Researcher: The target is a putative beta-lactamase-inhibitor-like PepSY-like domain-containing protein from Bacteroidota.

Target sequence: MKKLATMLFLFVGMTINAQESVVTQNELPQEAQSFIKKHFSQYTLDYIILDKEYFSSDDYTVRFSEGLKIEFNEKGEWTEIDGNYTEIPTEFISKNITSYVKAKFANTRIVKIEKGFFGTQEVKLSNGLELEFDSKGNFKRVDD

Starting minibinder: SEEELKLILKMEAFKIYNKIMKRLSALHAEAEEEDDEDLADEIVEAAEEAHAIYKKIMSLLSQ

In silico complex, binder last:
Amino acid sequence: MKKLATMLFLFVGMTINAQESVVTQNELPQEAQSFIKKHFSQYTLDYIILDKEYFSSDDYTVRFSEGLKIEFNEKGEWTEIDGNYTEIPTEFISKNITSYVKAKFANTRIVKIEKGFFGTQEVKLSNGLELEFDSKGNFKRVDD
Amino acid sequence: SEEELKLILKMEAFKIYNKIMKRLSALHAEAEEEDDEDLADEIVEAAEEAHAIYKKIMSLLSQ
Repeated sequence: MKKLATMLFLFVGMTINAQESVVTQNELPQEAQSFIKKHFSQYTLDYIILDKEYFSSDDYTVRFSEGLKIEFNEKGEWTEIDGNYTEIPTEFISKNITSYVKAKFANTRIVKIEKGFFGTQEVKLSNGLELEFDSKGNFKRVDD
Repeated sequence: SEEELKLILKMEAFKIYNKIMKRLSALHAEAEEEDDEDLADEIVEAAEEAHAIYKKIMSLLSQ
């Protein structure tokens, strides 16, 4: 009984803590599928990893052959878009953010955007600067 | 067993982390409602620190 319970507990712990699997595009949440179709149709899908973690939220990592990565949460909302130092599409980015970058950093491009806690957003520019914006898209600071 | 203890500790850390984050979210909403940008920013920083501590604890318990 004690040995069997210990083995079951260990086995459950191993299978619950972290699981990565390759999934197909149809296995993404519908919102993520729609987002990719609308904004990333020019990119070639490479593969998708579903990362299931018992003590964290599940997420999807979508990788494209061009080197671009999109991360989505369980609901299919994007949480990070990384262009691998290449400009990303910006039509889904707050106008407050895109206008600020255009006005203050006219010779740069947005190469990464990431959502932070409570609706904050961080933007990486082609010149290496990282900018933080609040939940309304208002500029907060340049990060180090 | 050691493995059983680690799993129990992970479950407790997860529960504590979620309570902290729920509280910080409510405080952030209050700070925004009062138009207190400095406080809202400090609360975001606190959430980032809590997350980093949580990730470290989970890493140690997975060794």

Modeller: All structures and outcomes here come from comparing computed predictions, not from measurements.

Researcher: What happens when the binder takes Ser1 to Gln and Met11 to Ile?

Modeller: The ranking is essentially unchanged, so the starting design remains the current lead. Position 1 has no stable target contact either way. In the first helix, Ile11 rests against target Phe55 as Met11 does, which suggests either hydrophobic side chain can serve.

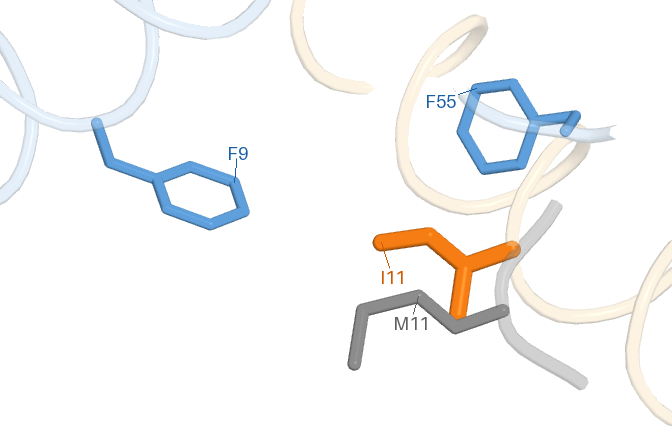
Met11 to Ile near target Phe9 and Phe55, with the old side chain gray, the new one orange and the target's residues blue. In every panel, a dashed line is a polar contact in that particular model; some don't hold up in repeat predictions, and the text doesn't count them.

Researcher: And Glu4 to Met with His28 to Val?

Modeller: That ranks far worse, and the binder cannot be placed reliably. In the current lead, Glu4 makes no lasting contact, while His28 lies against target Phe118. A short, branched valine may fail to replace that ring, though the two mutations cannot be separated.

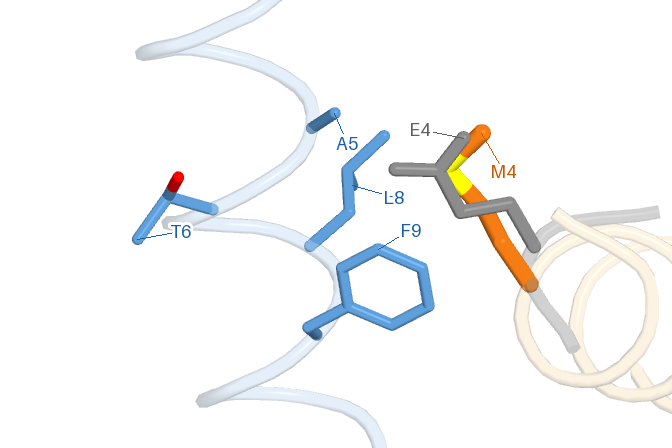
Glu4 to Met near target Ala5, Thr6, Leu8 and Phe9.

Researcher: How about Lys10 to Thr and Ser25 to Lys, both in the first helix?

Modeller: They are predicted to improve binding, and this becomes the current lead. Position 10 still meets target Phe55, and position 25 target Phe118. Binder Glu4 gains target Leu8, while binder Leu7 loses target Phe55. Lysine's long carbon chain may cover an aromatic ring better than serine can, but neither mutation is isolated.

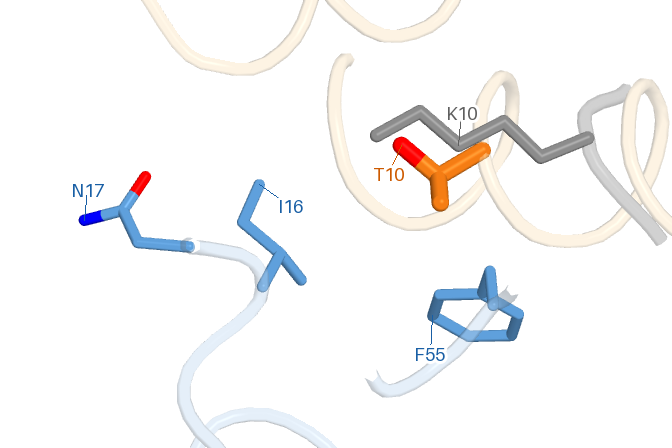
Lys10 to Thr near target Ile16, Asn17 and Phe55.

Researcher: What do Leu7 to Phe and Lys25 to Glu do?

Modeller: The variant ranks level with the current lead and is not kept. Phe7 retains leucine's contacts with target Leu8 and Phe11 and adds target Phe55. Glu25 stays against target Phe118, so that contact apparently needs no positive charge.

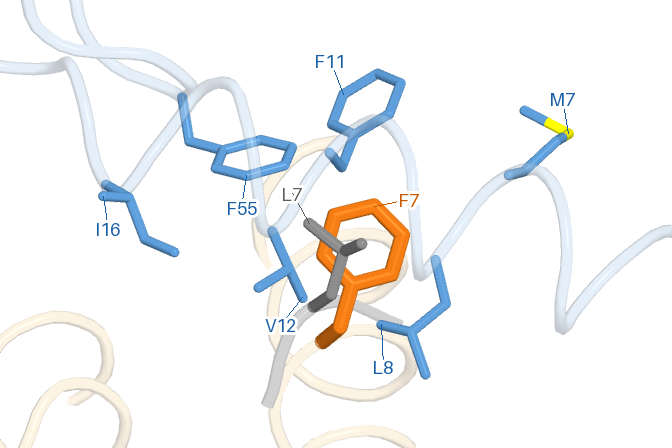
Leu7 to Phe near target Leu8, Phe11 and Phe55.

Researcher: Suppose Leu7 to Phe comes with Phe14 to Tyr and Ile16 to Glu.

Modeller: The ranking is far worse, with no trustworthy arrangement of the complex. In the current lead, Leu7 touches target Leu8 and Phe11, Phe14 touches target Phe55, and binder Ile16 has no regular target partner. A charge replacing that isoleucine might disturb the binder's own fold, but that is conjecture.

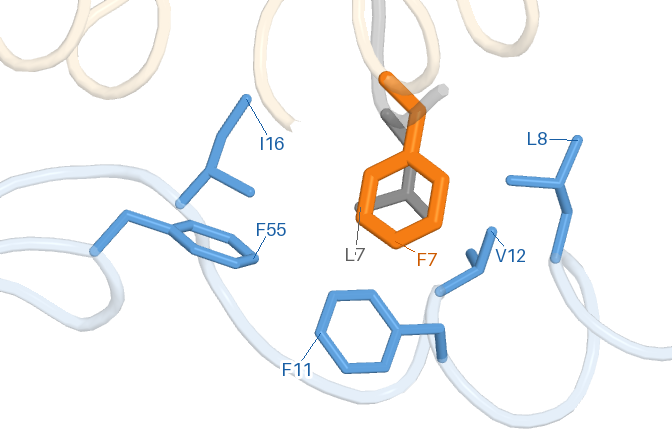
Leu7 to Phe, overlaid on the earlier design's pose, near target Leu8, Phe11 and Phe55.

Researcher: What about Glu32 to Asp, late in the first helix, and Asp35 to Glu, in the loop after it?

Modeller: They make no real difference, so the current lead stays. Position 32 trades a hydrogen bond to target Ser135 for a salt bridge with target Lys136, while position 35 loses its own bridge to that lysine and only grazes it. One acid seems to stand in for the other. Binder Glu4 and Met11 also lose target Leu8 and Phe55, respectively.

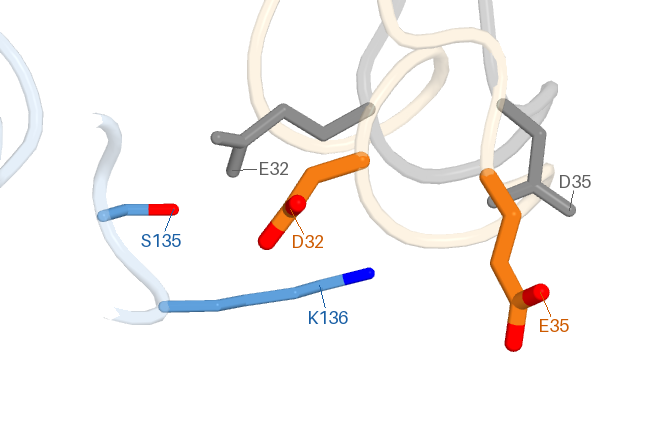
Glu32 to Asp and Asp35 to Glu near target Ser135 and Lys136.

Researcher: And Met21 to Arg with Glu32 to Tyr?

Modeller: This pair is predicted to impair binding. Met21 sits against target Phe117, whereas Arg21 only brushes target Phe118. Tyr32 leans on target Lys136 in place of the hydrogen bond to target Ser135, and binder Glu48 comes near the similarly charged target Glu132. Giving up a hydrophobic contact for a charged group is one plausible cost.

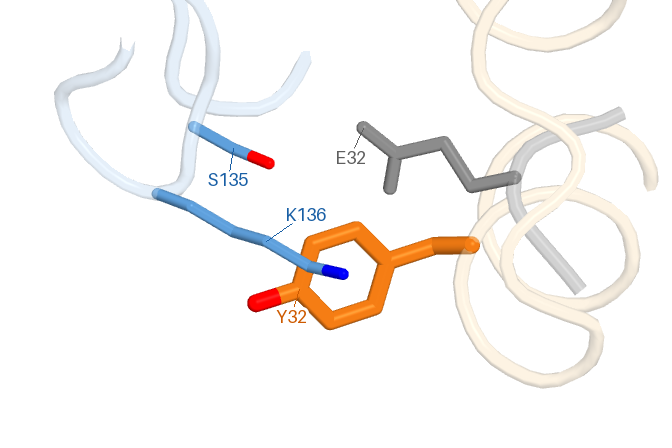
Glu32 to Tyr near target Ser135 and Lys136.

Researcher: How does a round with Thr10 to Met, Phe14 to Tyr and Ser59 to Ala fare?

Modeller: It ranks better, and all three are carried forward. Positions 10 and 14 keep touching target Phe55, and position 59 stays clear of the target. Binder Glu4 loses target Leu8, and binder Leu7 loses target Phe11. Flexible methionine may fit the ring better, and alanine favors helices, but the contacts do not identify the cause. Tyr14 evidently can be accommodated, despite appearing in an earlier setback.

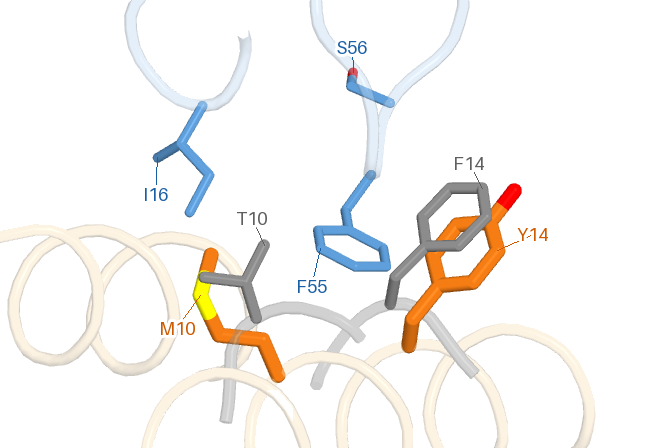
Thr10 to Met and Phe14 to Tyr near target Ile16, Phe55 and Ser56.

Researcher: What follows from Glu3 to Ile and His28 to Met?

Modeller: A worse ranking, and the binder shifts on the target. Ile3 loses the contact Glu3 has with target Phe9, while Met28 still reaches target Phe118. Binder Leu7 gains target Phe11 and binder Ile43 gains target Phe118, but binder Asp41 no longer nestles against target Lys140. Histidine's flat ring may help set the orientation, though neither replacement at 28 comes alone.

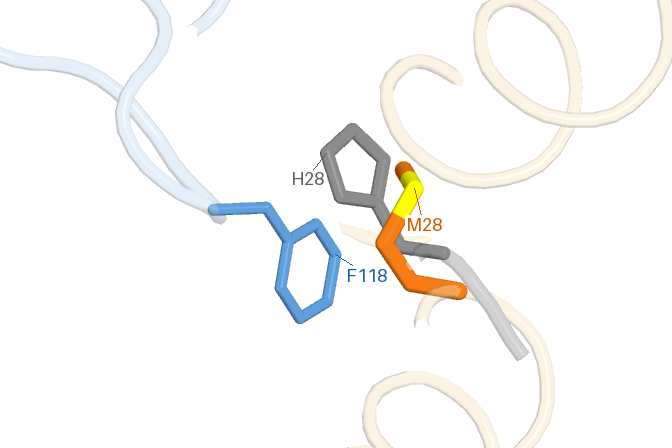
His28 to Met near target Phe118.

Researcher: And Leu7 to Phe together with Glu45 to Lys, in the second helix?

Modeller: Binding is predicted to improve, making this the current lead. In the preceding lead, Leu7 touches target Leu8, Phe9, Val12 and Phe55; Phe7 keeps only target Phe55. Lys45 replaces a salt bridge to target Arg141 with a nearby like charge, and binder Asp41 loses its bridge to target Lys140. These contacts do not explain the gain. A ring against a ring may help, but Phe7 brings no net benefit in its earlier combinations.

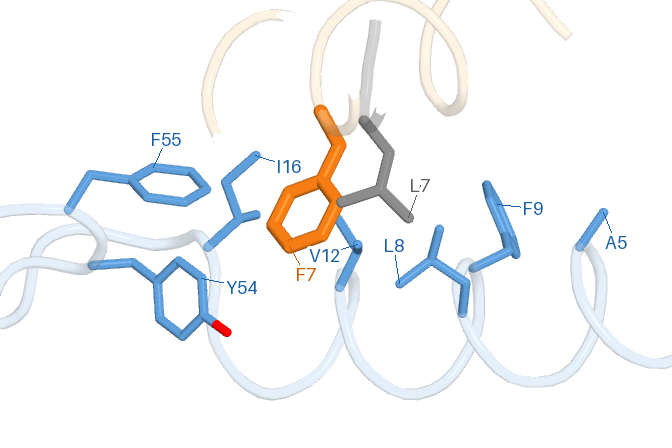
Leu7 to Phe near target Leu8, Phe9, Val12 and Phe55.

Researcher: What about Glu2 to Leu and Ile43 to Tyr?

Modeller: The ranking holds steady, and neither is adopted. Position 2 finds no consistent partner, and Tyr43, like Ile43, only skims target Phe118. Both seem too peripheral for added hydrophobic surface to matter.

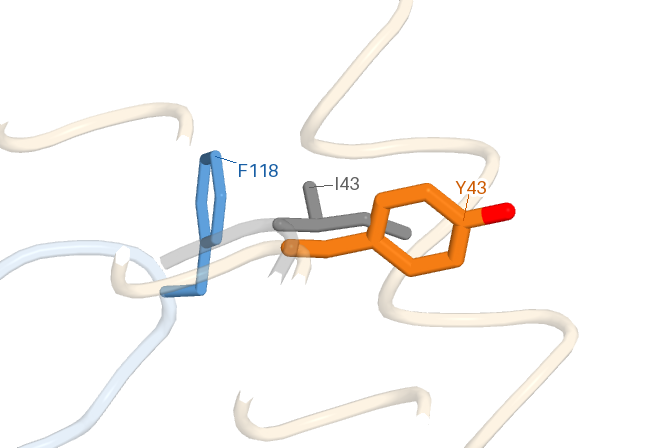
Ile43 to Tyr near target Phe118.

Researcher: How do Met10 to Leu and Tyr17 to Trp compare?

Modeller: They rank worse. Leu10 keeps target Phe55, and Trp17 presses against target Phe117, which Tyr17 hardly reaches. Binder Phe7 also gains target Phe11, and binder Met21 gains target Phe118. The added contacts leave the decline unexplained; branched leucine or bulky tryptophan may simply fit less comfortably.

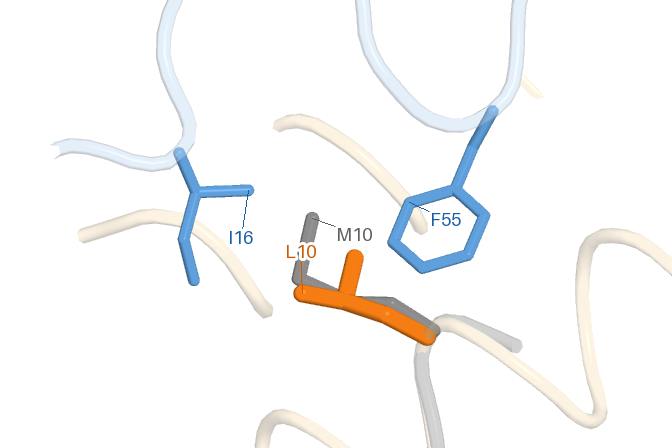
Met10 to Leu near target Ile16 and Phe55.

Researcher: Take Phe7 to Ile, Glu32 to Leu and Ala47 to Phe.

Modeller: That design ranks far worse, and its placement is uncertain. In the current lead, Phe7 meets target Phe55, Glu32 hydrogen-bonds to target Ser135, and Ala47 tucks against target Phe117 and Phe118. A large ring may not fit where alanine's methyl group sits, although the other mutations could contribute.

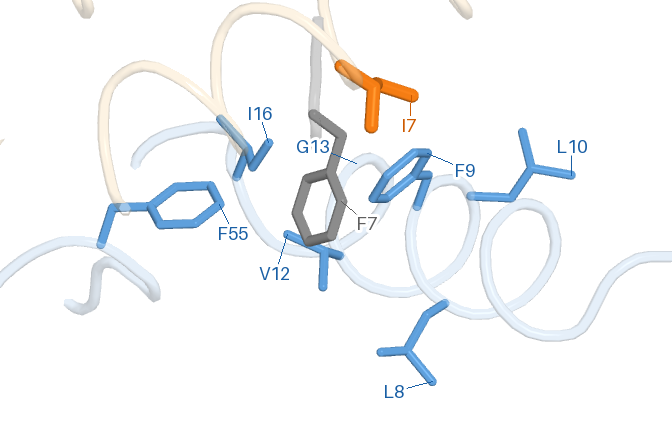
Phe7 to Ile near target Leu8, Phe9, Ile16 and Phe55.

Researcher: And Met10 to Trp with Asp41 to Val?

Modeller: They are predicted to impair binding greatly. Trp10 keeps target Phe55 and adds target Ile16. Asp41 lies against target Lys140 and forms a salt bridge with target Arg141, whereas Val41 scarcely reaches the arginine. Binder Glu37 gains a bridge to target Lys140, but binder Asp35 loses its bridge to target Lys136. Removing an acid from this basic patch may be costly, as may tryptophan's bulk.

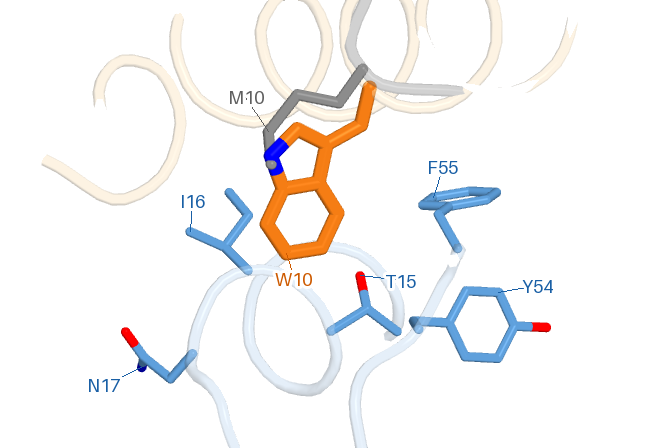
Met10 to Trp near target Ile16, Asn17 and Phe55.

Researcher: What is the effect of Glu32 to Val and Lys56 to Arg?

Modeller: The design ranks about the same, so the current lead stands. Val32 gives up the hydrogen bond and only lightly touches target Ser135 and Lys136. Position 56 remains uninvolved, and binder Phe7 picks up target Phe11. As in the round with Asp32, that hydrogen bond looks dispensable.

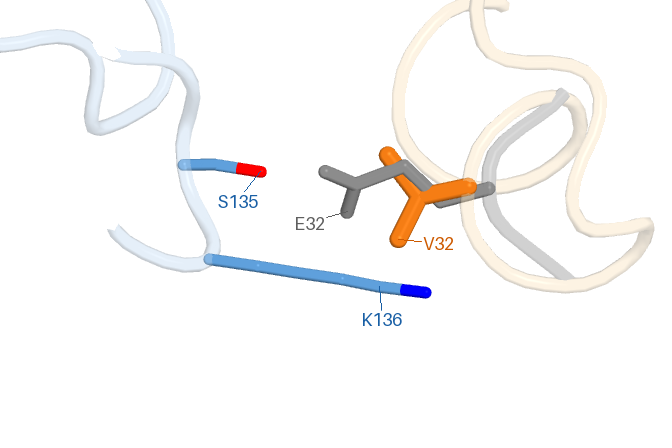
Glu32 to Val near target Ser135 and Lys136.

Researcher: What about Glu37 to Asp, Ala47 to Phe and His51 to Ile, all in the second helix?

Modeller: The result ranks far worse, and the binder changes position. Asp37 loses faint contacts with target Asn138 and Lys140. Phe47 still meets target Phe117 and Phe118, but Ile51 loses histidine's contact with target Phe117. Binder Lys25 moves from target Phe118 to Phe117, and binder Val44 leaves target Thr120. Binder Asp41 now forms a salt bridge with target Lys140 rather than resting against it, and binder Glu32 bonds to the backbone of target Ser135. Both designs with Phe47 fare badly, which suggests crowding without isolating it.

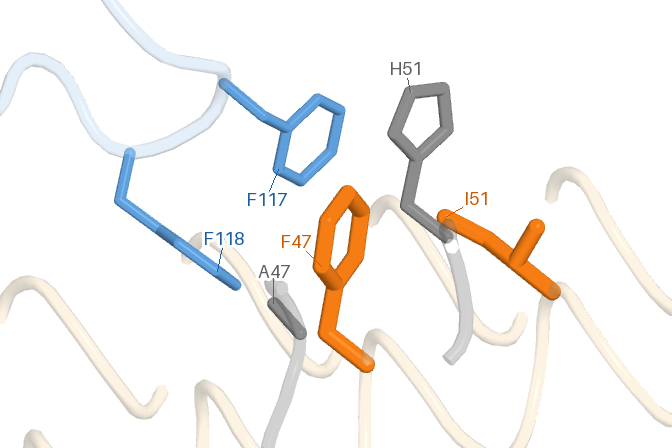
Ala47 to Phe and His51 to Ile near target Phe117 and Phe118.

Researcher: Which design comes out best overall?

Modeller: The current lead, which carries Leu7 to Phe, Lys10 to Met, Phe14 to Tyr, Ser25 to Lys, Glu45 to Lys and Ser59 to Ala. It ranks far better than the start, with a confidently predicted interface.

Final sequence: SEEELKFILMMEAYKIYNKIMKRLKALHAEAEEEDDEDLADEIVKAAEEAHAIYKKIMALLSQ

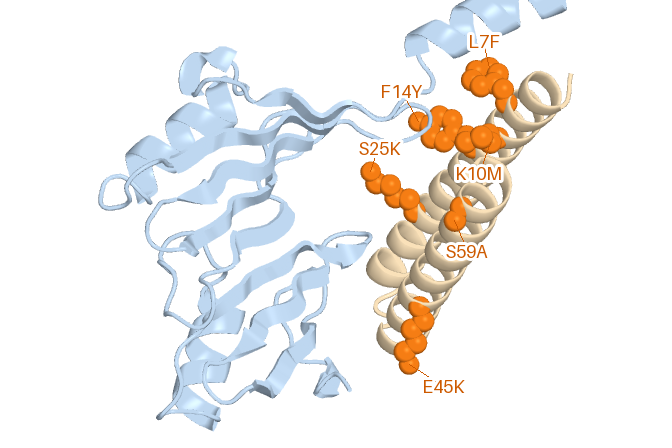
The whole final complex, with the target pale blue, the binder pale orange and side chains that differ from the start as orange spheres.

Researcher: So what does this target want from a binder?

Modeller: The predictions favor covering its phenylalanines with well-fitting side chains. Target Phe55 takes a hydrophobic and aromatic cluster of binder Phe7, Met10, Met11, Tyr14 and Met58, with binder Tyr54 hydrogen-bonding to its backbone. Target Phe117 and Phe118 take binder Met21 and Leu24, the long chains of Lys25 and Glu48, the rings of His28 and His51, and a small Ala47. Binder Val44 covers target Thr120.

The predictions also favor acids at binder positions 35 and 41, facing target Lys136 and Arg141, while position 45 need not be acidic and position 32 tolerates Asp or Val. They discourage extra bulk at binder positions 17 and 47, Leu or Trp at 10, a charge at 16 or 21, and loss of either histidine or Asp41. Because every round combines mutations, these preferences remain inferences.